Sequence changes in a minibinder against Campylobacter beta-lactamase

The target was a beta-lactamase from Campylobacter.

Target sequence: MKKVILILFCILFSWGKNLDTTKLENECALNNVESCTDLIYIYLDRNERDKMSAMANKACELGSPHSCLFLGNIYLQKDTLAQEKEEGLRLYNKACELKNAFACYTLALIYETGDAGVLQDKNRAKNYCKKACELDLEEACSMLKNF

Starting binder sequence: NELPISKLKQAYQFLTKAQSKREKIAIVGSFLGFFGHNEKVRKALRKLFKFVSDSDDDDDDEIEELFAELFEEVAEEE

The predicted pose of the binder on its target:
Amino acid sequence: MKKVILILFCILFSWGKNLDTTKLENECALNNVESCTDLIYIYLDRNERDKMSAMANKACELGSPHSCLFLGNIYLQKDTLAQEKEEGLRLYNKACELKNAFACYTLALIYETGDAGVLQDKNRAKNYCKKACELDLEEACSMLKNF
Amino acid sequence: NELPISKLKQAYQFLTKAQSKREKIAIVGSFLGFFGHNEKVRKALRKLFKFVSDSDDDDDDEIEELFAELFEEVAEEE
Repeated sequence: MKKVILILFCILFSWGKNLDTTKLENECALNNVESCTDLIYIYLDRNERDKMSAMANKACELGSPHSCLFLGNIYLQKDTLAQEKEEGLRLYNKACELKNAFACYTLALIYETGDAGVLQDKNRAKNYCKKACELDLEEACSMLKNF
Repeated sequence: NELPISKLKQAYQFLTKAQSKREKIAIVGSFLGFFGHNEKVRKALRKLFKFVSDSDDDDDDEIEELFAELFEEVAEEE
């Protein structure tokens, strides 16, 4: 009961709506990657999708693997177009190349099952799974045993 | 101080909209990458990652209880 009340309070509280973003925006304009990534959450909470996407793309181009992965998740939703799915996969690949173990693991899952508009490719799945395991993701190491 | 809670709130909202196990895994993995600099939030999301990886069930009550524990852990970091 207390736990449910805490969840409801956190869900109903619109934290980002009242936050002054001027400092973070100035820092992101100076290529501070962490400020750019913080703005992603704030703009998402405000439902400012265009600003959120712009910050995610900038942070990704500045070398943030988690920003690449986040933007890729948006493009890889089930209802997106094939061209959007291709862009999402490109972003996942970039995140994996930037040493994000979860991006590598997600690519392994996608190719293992043929999800997200790709054909199943167990050789690629195994290679991505190995990369994620080498980056210390326990779940990927366990999955690798099944290849 | 309030940013870690907002980030976990966003993860919850994305997770409840996900329609497949692989989408849930990708969402949690994305937010784990985002929270790499906050150890408490990262540990909380690691627990969530194991849960969604092991479960095929859409039992929202279990997900809500796990998130309640995660929110409490993050809120206590102050």

Every structure here was computed, and every outcome came from comparing predicted interfaces, not from measurement.

1. The change p.Ala26Arg, in binder helix 2, greatly reduced predicted binding. Ala26 had made a backbone hydrogen bond to target Asn73, whereas the mutant could not be placed on the target with any certainty. A backbone that approaches this closely probably leaves little room for a long, charged side chain, although no reliable structure was available to confirm that. The starting design remained the parent, the best design so far and the basis for further changes.

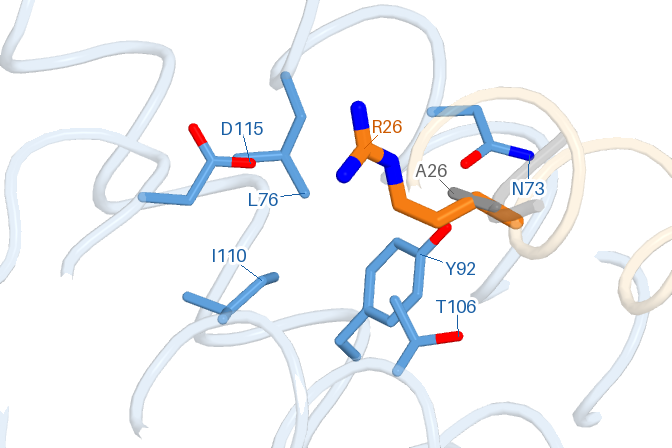
The change p.Ala26Arg, with the old side chain in gray, the new one in orange, and target Asn73, Leu76, Tyr92, Thr106, Ile110 and Asp115 in blue. The close-ups each come from a single predicted structure, whose polar contacts are dashed; the text counts only contacts that most of the models share.

2. With p.Ser6Ile, in helix 1, predicted binding was improved. Serine had rested against target Trp15 alone. Isoleucine kept that contact and reached target Tyr41 and Asp45, while binder Ile5 also settled against Trp15. Some contacts elsewhere disappeared, including the hydrogen bond from binder Gln10 to target Asp45. A nonpolar residue plausibly suited these aromatic neighbours better than a hydroxyl did. This mutant became the parent.

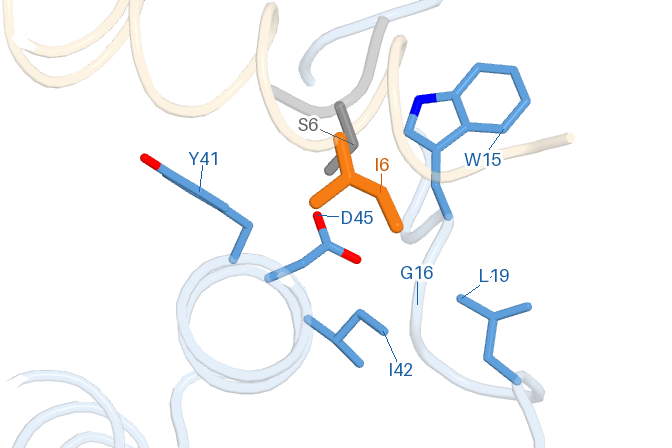
The change p.Ser6Ile among target Trp15, Leu19, Tyr41, Ile42 and Asp45.

3. The helix 2 change p.Glu23Ile made predicted binding weaker. Glutamate had formed a hydrogen bond to the backbone of target Lys78, whereas isoleucine only grazed target Leu76, Gln77 and Tyr92. Neighbouring binder Arg22 also lost its hydrogen bond to the Leu76 backbone. A hydrocarbon side chain cannot satisfy a polar backbone group, and the marginal packing apparently did not compensate. The parent was kept.

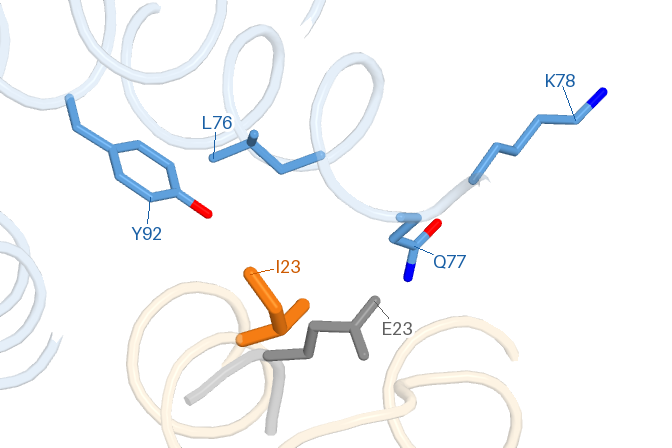
The change p.Glu23Ile beside target Leu76, Gln77, Lys78 and Tyr92.

4. For p.Arg22Ile/p.Leu32Trp, both in helix 2, predicted binding was stronger. Arg22 had contacted target Ile110 and Asp115, with a salt bridge to the latter and a hydrogen bond to the target Leu76 backbone. Isoleucine gave up the polar interactions and lay against target Leu109, Ile110 and Asp115. Trp32 met target Phe102, as leucine had. Better hydrophobic packing at either site could explain the gain, but the effects were not separated. Both changes passed into the parent.

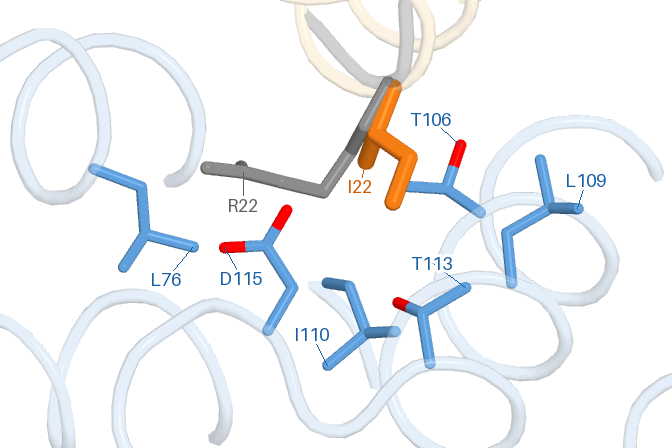
The change p.Arg22Ile with target Leu76, Leu109, Ile110 and Asp115.

5. In helix 4, p.Phe71Thr left predicted binding essentially unchanged. The phenylalanine ring had covered target Leu6 and Cys10, and threonine found no lasting partner. Binder Ala68 also left target Lys3, while binder Ile6 gained contact with target Ile42. The ring's packing on the target's first helix therefore seemed dispensable, showing that a visible contact need not contribute much. The parent retained Phe71.

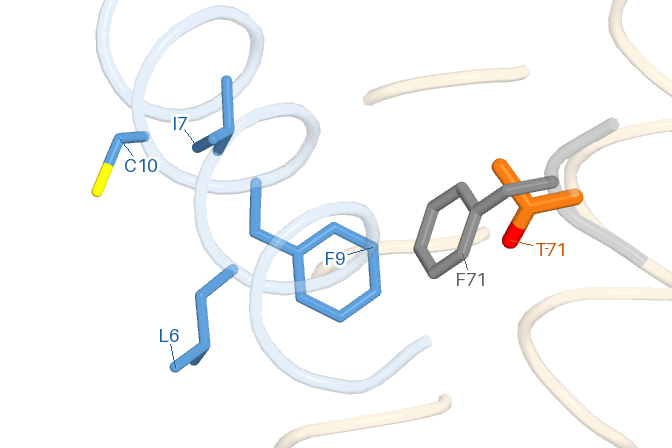
The change p.Phe71Thr near target Leu6, Ile7, Phe9 and Cys10.

6. The mutant p.Phe34Ala, in helix 2, showed improved predicted binding. Phenylalanine had pressed against target Tyr41 and His66. Alanine kept only the Tyr41 contact, and binder Gln10 lost its own contact with that tyrosine. These losses do not explain a gain. The ring may have crowded the site, or alanine, which favors helices, may have steadied the end of helix 2. The mutant was taken as the parent.

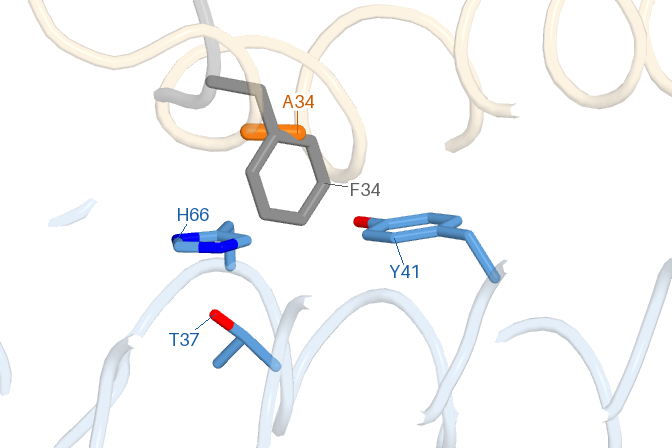
The change p.Phe34Ala facing target Thr37, Tyr41 and His66.

7. After p.Ile27Val, in helix 2, predicted binding was about the same. Both side chains only brushed target Asn73, so removing a methyl group probably altered little buried surface. Elsewhere, binder Ile5 and Glu64 picked up target Cys10 and Ile7, respectively, and binder Phe14 lost target Ile74, with no evident net effect. The change was not kept.

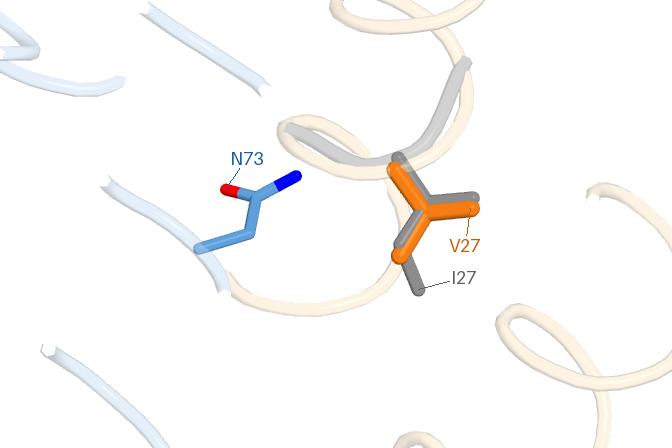
The change p.Ile27Val next to target Asn73.

8. The change p.Ile6Ala, in helix 1, left predicted binding largely unchanged. Isoleucine had spanned target Trp15, Tyr41, Ile42 and Asp45, but alanine reached only Asp45. New packing by binder Leu3, Ile5 and Lys9, on target Leu19, Cys10 and Asp45 respectively, may have compensated. Since alanine served about as well as isoleucine, the earlier gain at this position perhaps owed more to removing polar serine than to adding bulk. Ile6 stayed in the parent.

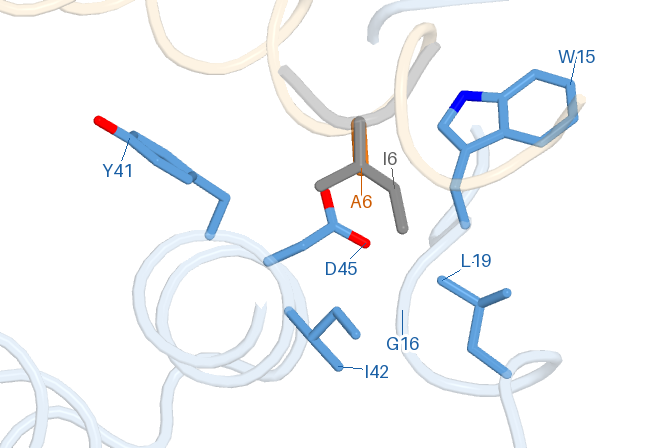
The change p.Ile6Ala among target Trp15, Leu19, Tyr41, Ile42 and Asp45.

9. With p.Ile25Leu, in helix 2, predicted binding became stronger. Isoleucine had rested on target Tyr105, whereas leucine only skimmed Tyr105 and Leu109, and the salt bridge from binder Arg46 to target Glu138 was lost. The contacts thus offered no explanation. One possibility is that leucine, which lacks isoleucine's branch next to the backbone, sat more comfortably in the helix. Leu25 was carried forward.

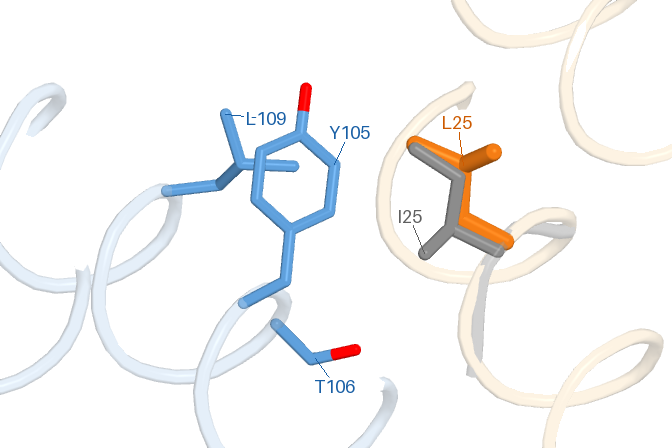
The change p.Ile25Leu with target Tyr105, Thr106 and Leu109.

10. The mutant p.Phe14Trp/p.Phe31Met/p.Ala68Leu, spanning helices 1, 2 and 4, had much weaker predicted binding. Trp14 kept the contacts with target Leu44, Phe70 and Ile74 and added Asn73. Met31 lost the hold that phenylalanine had on target Tyr41 and Phe70. Position 68 moved from target Lys3 and Ile7 to target Ile5, and the binder's Ile5 and Ile6 came away from target Trp15. Lost aromatic packing at position 31 is a plausible cause, but added bulk at either other site could also have disturbed the fit. All three changes were discarded.

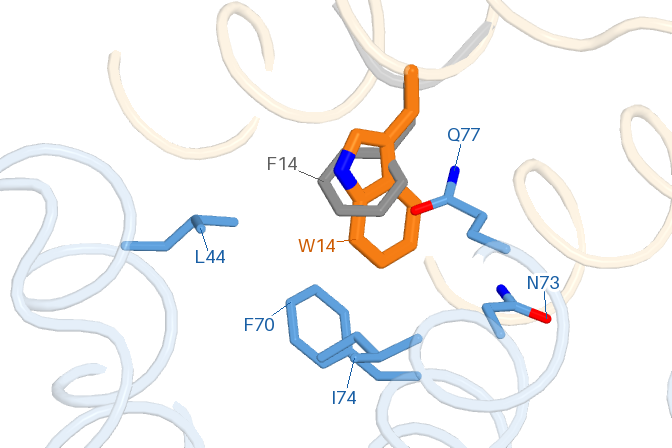
The change p.Phe14Trp beside target Leu44, Phe70, Asn73, Ile74 and Gln77.

11. For p.Gln10Ala/p.Tyr12Leu/p.Ala68Glu, in helices 1 and 4, predicted binding was roughly unchanged. Gln10 had leaned on target Leu44, while alanine made only glancing contact with Tyr41 and Leu44. Leu12 held target Ile11 but gave up Ile7, and Glu68 lay against target Lys3 and Ile7 as alanine had. These positions appeared tolerant, though opposing effects could have cancelled. The parent stood.

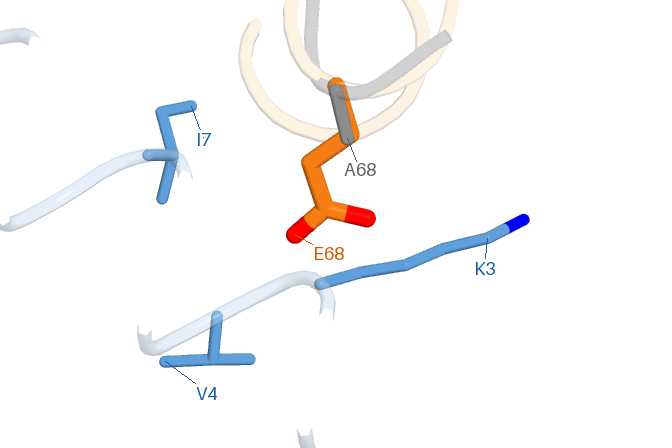
The change p.Ala68Glu near target Lys3, Val4 and Ile7.

12. Combining p.Trp32Ile/p.Phe49Tyr/p.Ser53Asn, in helices 2 and 3, improved predicted binding. Ile32 still met target Phe102, and Tyr49 preserved the ring's contacts with target Phe102, Tyr105, Leu137 and Glu139. Asn53 kept serine's hydrogen bond to Tyr105 and added packing against Tyr105 and Glu139. Binder Lys50 gained a salt bridge to target Glu138, and binder Gln10 regained its hydrogen bond to target Asp45. Tyrosine and asparagine may have suited this partly aromatic, partly charged surface, but no single change could be credited. All three entered the parent.

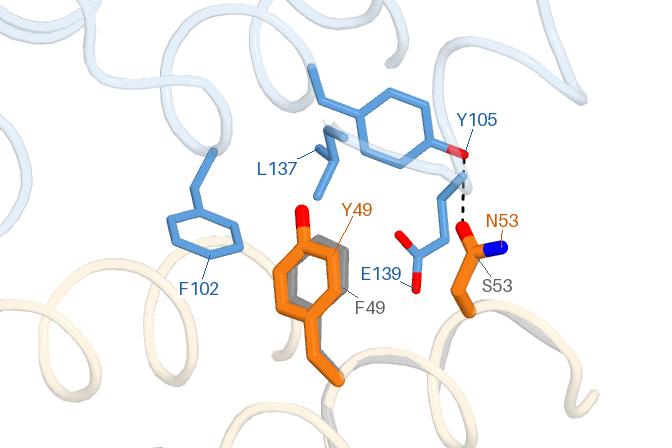
The changes p.Phe49Tyr/p.Ser53Asn with target Phe102, Tyr105, Leu137 and Glu139.

13. The pair p.Gln13Ile/p.Ile27Val, in helices 1 and 2, left predicted binding much as it was. Ile13 touched target Ile11 just as glutamine had, and Val27 again stayed at the fringe of target Asn73. Binder Glu65 gained a salt bridge to target Lys3, while binder Gln10 lost its hydrogen bond to target Asp45. Glutamine's methylene groups may already have supplied what packing Ile11 could use. Neither change was adopted.

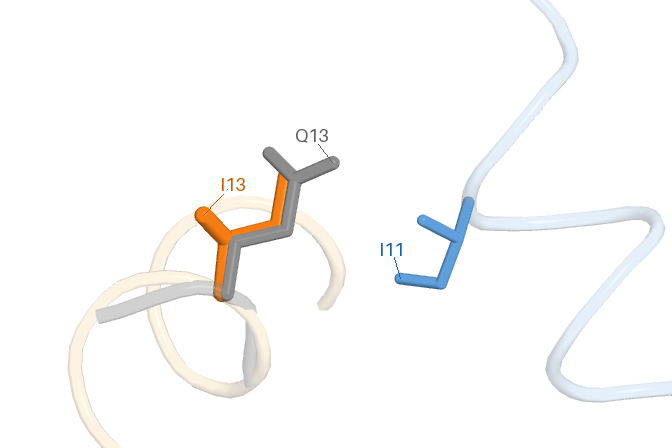
The change p.Gln13Ile next to target Ile11.

14. With p.Gln10Leu/p.Thr16Asn/p.Gly36Glu, in helix 1 and the loop after helix 2, predicted binding was effectively unchanged. Leu10 kept target Leu44 and exchanged the hydrogen bond to target Asp45 for packing against target Tyr41, possibly an even trade. Positions 16 and 36 had no persistent contact with the target before or after, and binder Ile6 lost target Ile42. The parent was retained.

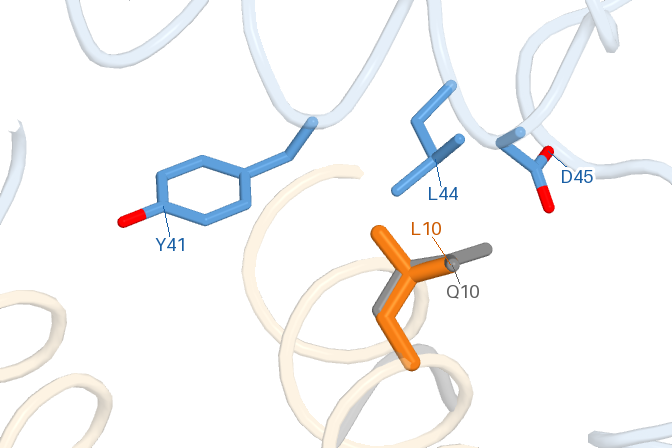
The change p.Gln10Leu facing target Tyr41, Leu44 and Asp45.

15. In helix 1, p.Ile5Leu made no appreciable difference to predicted binding. Both isomers lay against target Trp15, and the other contacts held. The broad indole ring of the tryptophan presumably accepted either aliphatic shape. The parent kept Ile5.

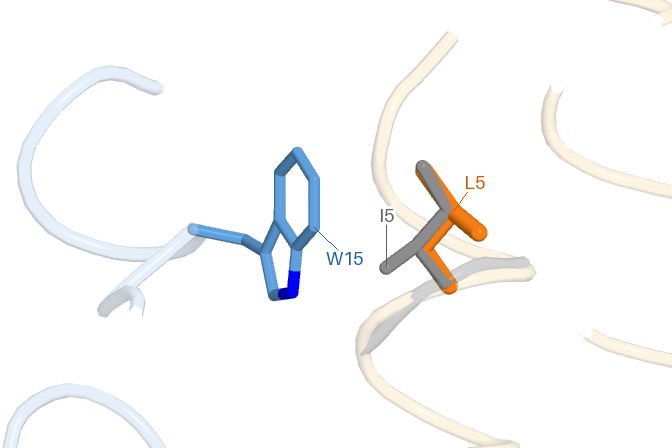
The change p.Ile5Leu beside target Trp15.

16. Made alone, the helix 1 change p.Thr16Asn left predicted binding about unchanged. Neither residue engaged the target steadily, which fits a neutral exchange of small polar side chains. Binder Lys17 came near the like-charged target Arg49, and binder Gln10 lost its hydrogen bond to target Asp45, without evident cost. The change was set aside.

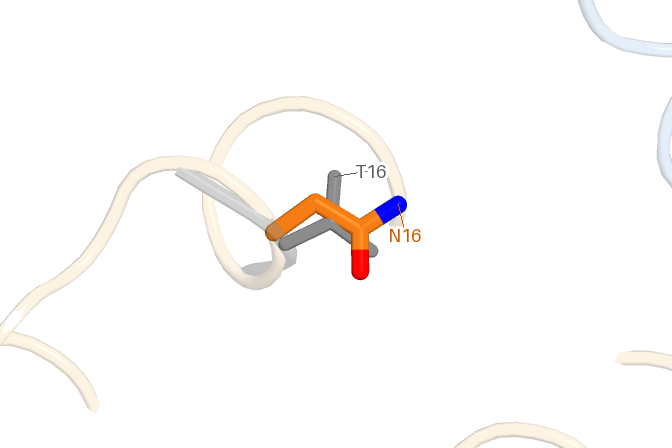
The change p.Thr16Asn, with no target residue near enough to be drawn.

17. The mutant p.Leu3Met/p.Glu23Asp/p.His37Phe, covering helix 1, helix 2 and the following loop, roughly matched the parent in predicted binding. Met3 kept leucine's contacts with target Asp38 and Ile42. In this parent, Glu23 only grazed target Gln77 and Lys78, and His37 only grazed target Glu34, so little was probably forfeited when their replacements lost touch. Unlike isoleucine earlier, aspartate preserved the negative charge at position 23, which may have mattered more than a particular hydrogen bond. None of the changes was kept.

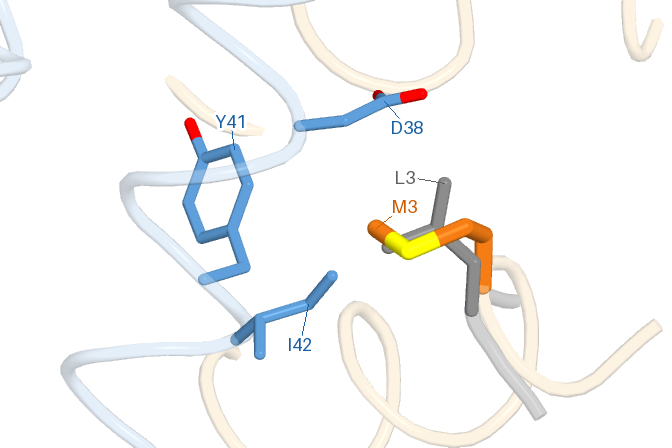
The change p.Leu3Met near target Asp38, Tyr41 and Ile42.

18. After p.Ile22Val, in helix 2, predicted binding was essentially unchanged. Valine still reached target Leu109 and Ile110 but no longer Asp115, and binder Lys50 lost its salt bridge to target Glu138. The hydrophobic pair seemed adequately covered by the shorter side chain, and neither lost contact appeared necessary. Ile22 remained in the parent.

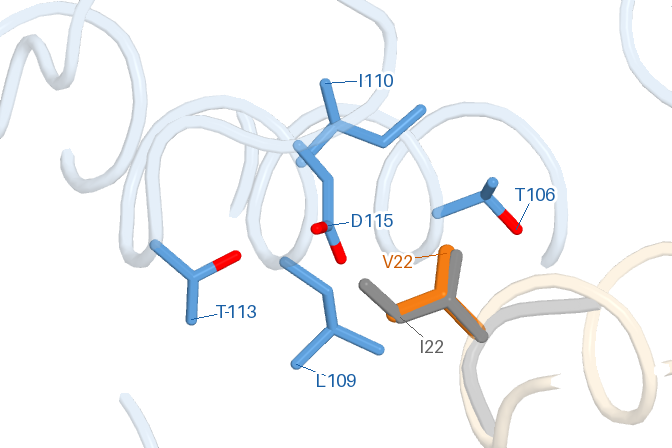
The change p.Ile22Val with target Thr106, Leu109, Ile110, Thr113 and Asp115.

19. The helix 1 change p.Leu3Ile left predicted binding about the same. Isoleucine met target Asp38 and Ile42, as leucine and methionine had. This site apparently accepted medium-sized nonpolar side chains regardless of branching. The parent kept Leu3.

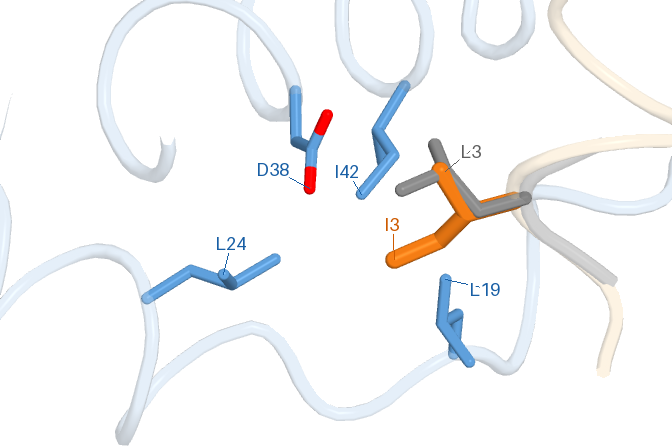
The change p.Leu3Ile near target Leu19, Leu24, Asp38 and Ile42.

The best design overall was mutant 12, whose predicted binding was far stronger than that of the starting design and whose interface was modelled with confidence. Relative to the start, it carried p.Ser6Ile/p.Arg22Ile/p.Ile25Leu/p.Leu32Ile/p.Phe34Ala/p.Phe49Tyr/p.Ser53Asn.

Final binder sequence: NELPIIKLKQAYQFLTKAQSKIEKLAIVGSFIGAFGHNEKVRKALRKLYKFVNDSDDDDDDEIEELFAELFEEVAEEE

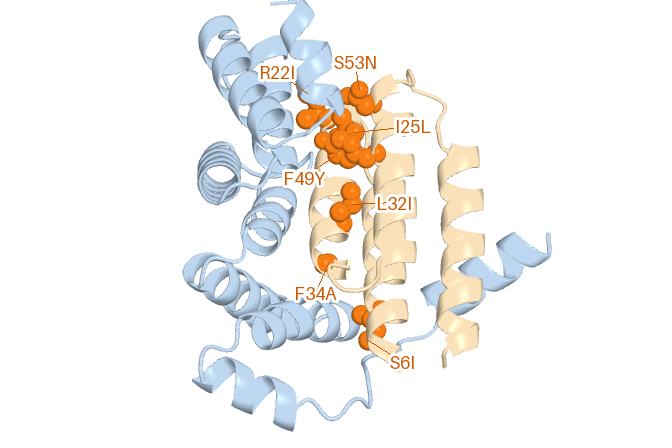
The whole final complex, with the target in pale blue, the binder in pale orange, and side chains that differ from the start as orange spheres.

The predictions favored a binder that covered the target's aromatic and aliphatic patches without excess bulk. At the centre, binder Phe14 and Phe31 together covered target Tyr41, Leu44, Phe70 and Ile74, although neither was tested alone. Beside them, small side chains were favored: alanine over phenylalanine at binder position 34, and alanine over arginine at 26, whose backbone joined Ser30 in hydrogen bonding to target Asn73. Leucine was preferred to isoleucine at binder position 25.

Around target Trp15 and Ile42, the predictions accepted varied nonpolar side chains at binder positions 3, 5 and 6, flanked by salt bridges from binder Lys7 and Lys9 to target Asp38 and Asp45. At the other side of the interface, isoleucine or valine at binder position 22 suited target Leu109 and Ile110. The favored set around target Phe102, Tyr105 and Glu139 was aliphatic Ile32, aromatic Tyr49 and hydrogen-bonding Asn53, with binder Arg46 supplying a complementary charge. The binder's Phe71 contact in helix 4 seemed to matter little.

The predictions argued against a long, charged residue at binder position 26, isoleucine in place of the acid at 23, serine at 6, a bulky ring at 34, and the combination of Trp14, Met31 and Leu68. Extra contacts were not in themselves a guide to stronger predicted binding.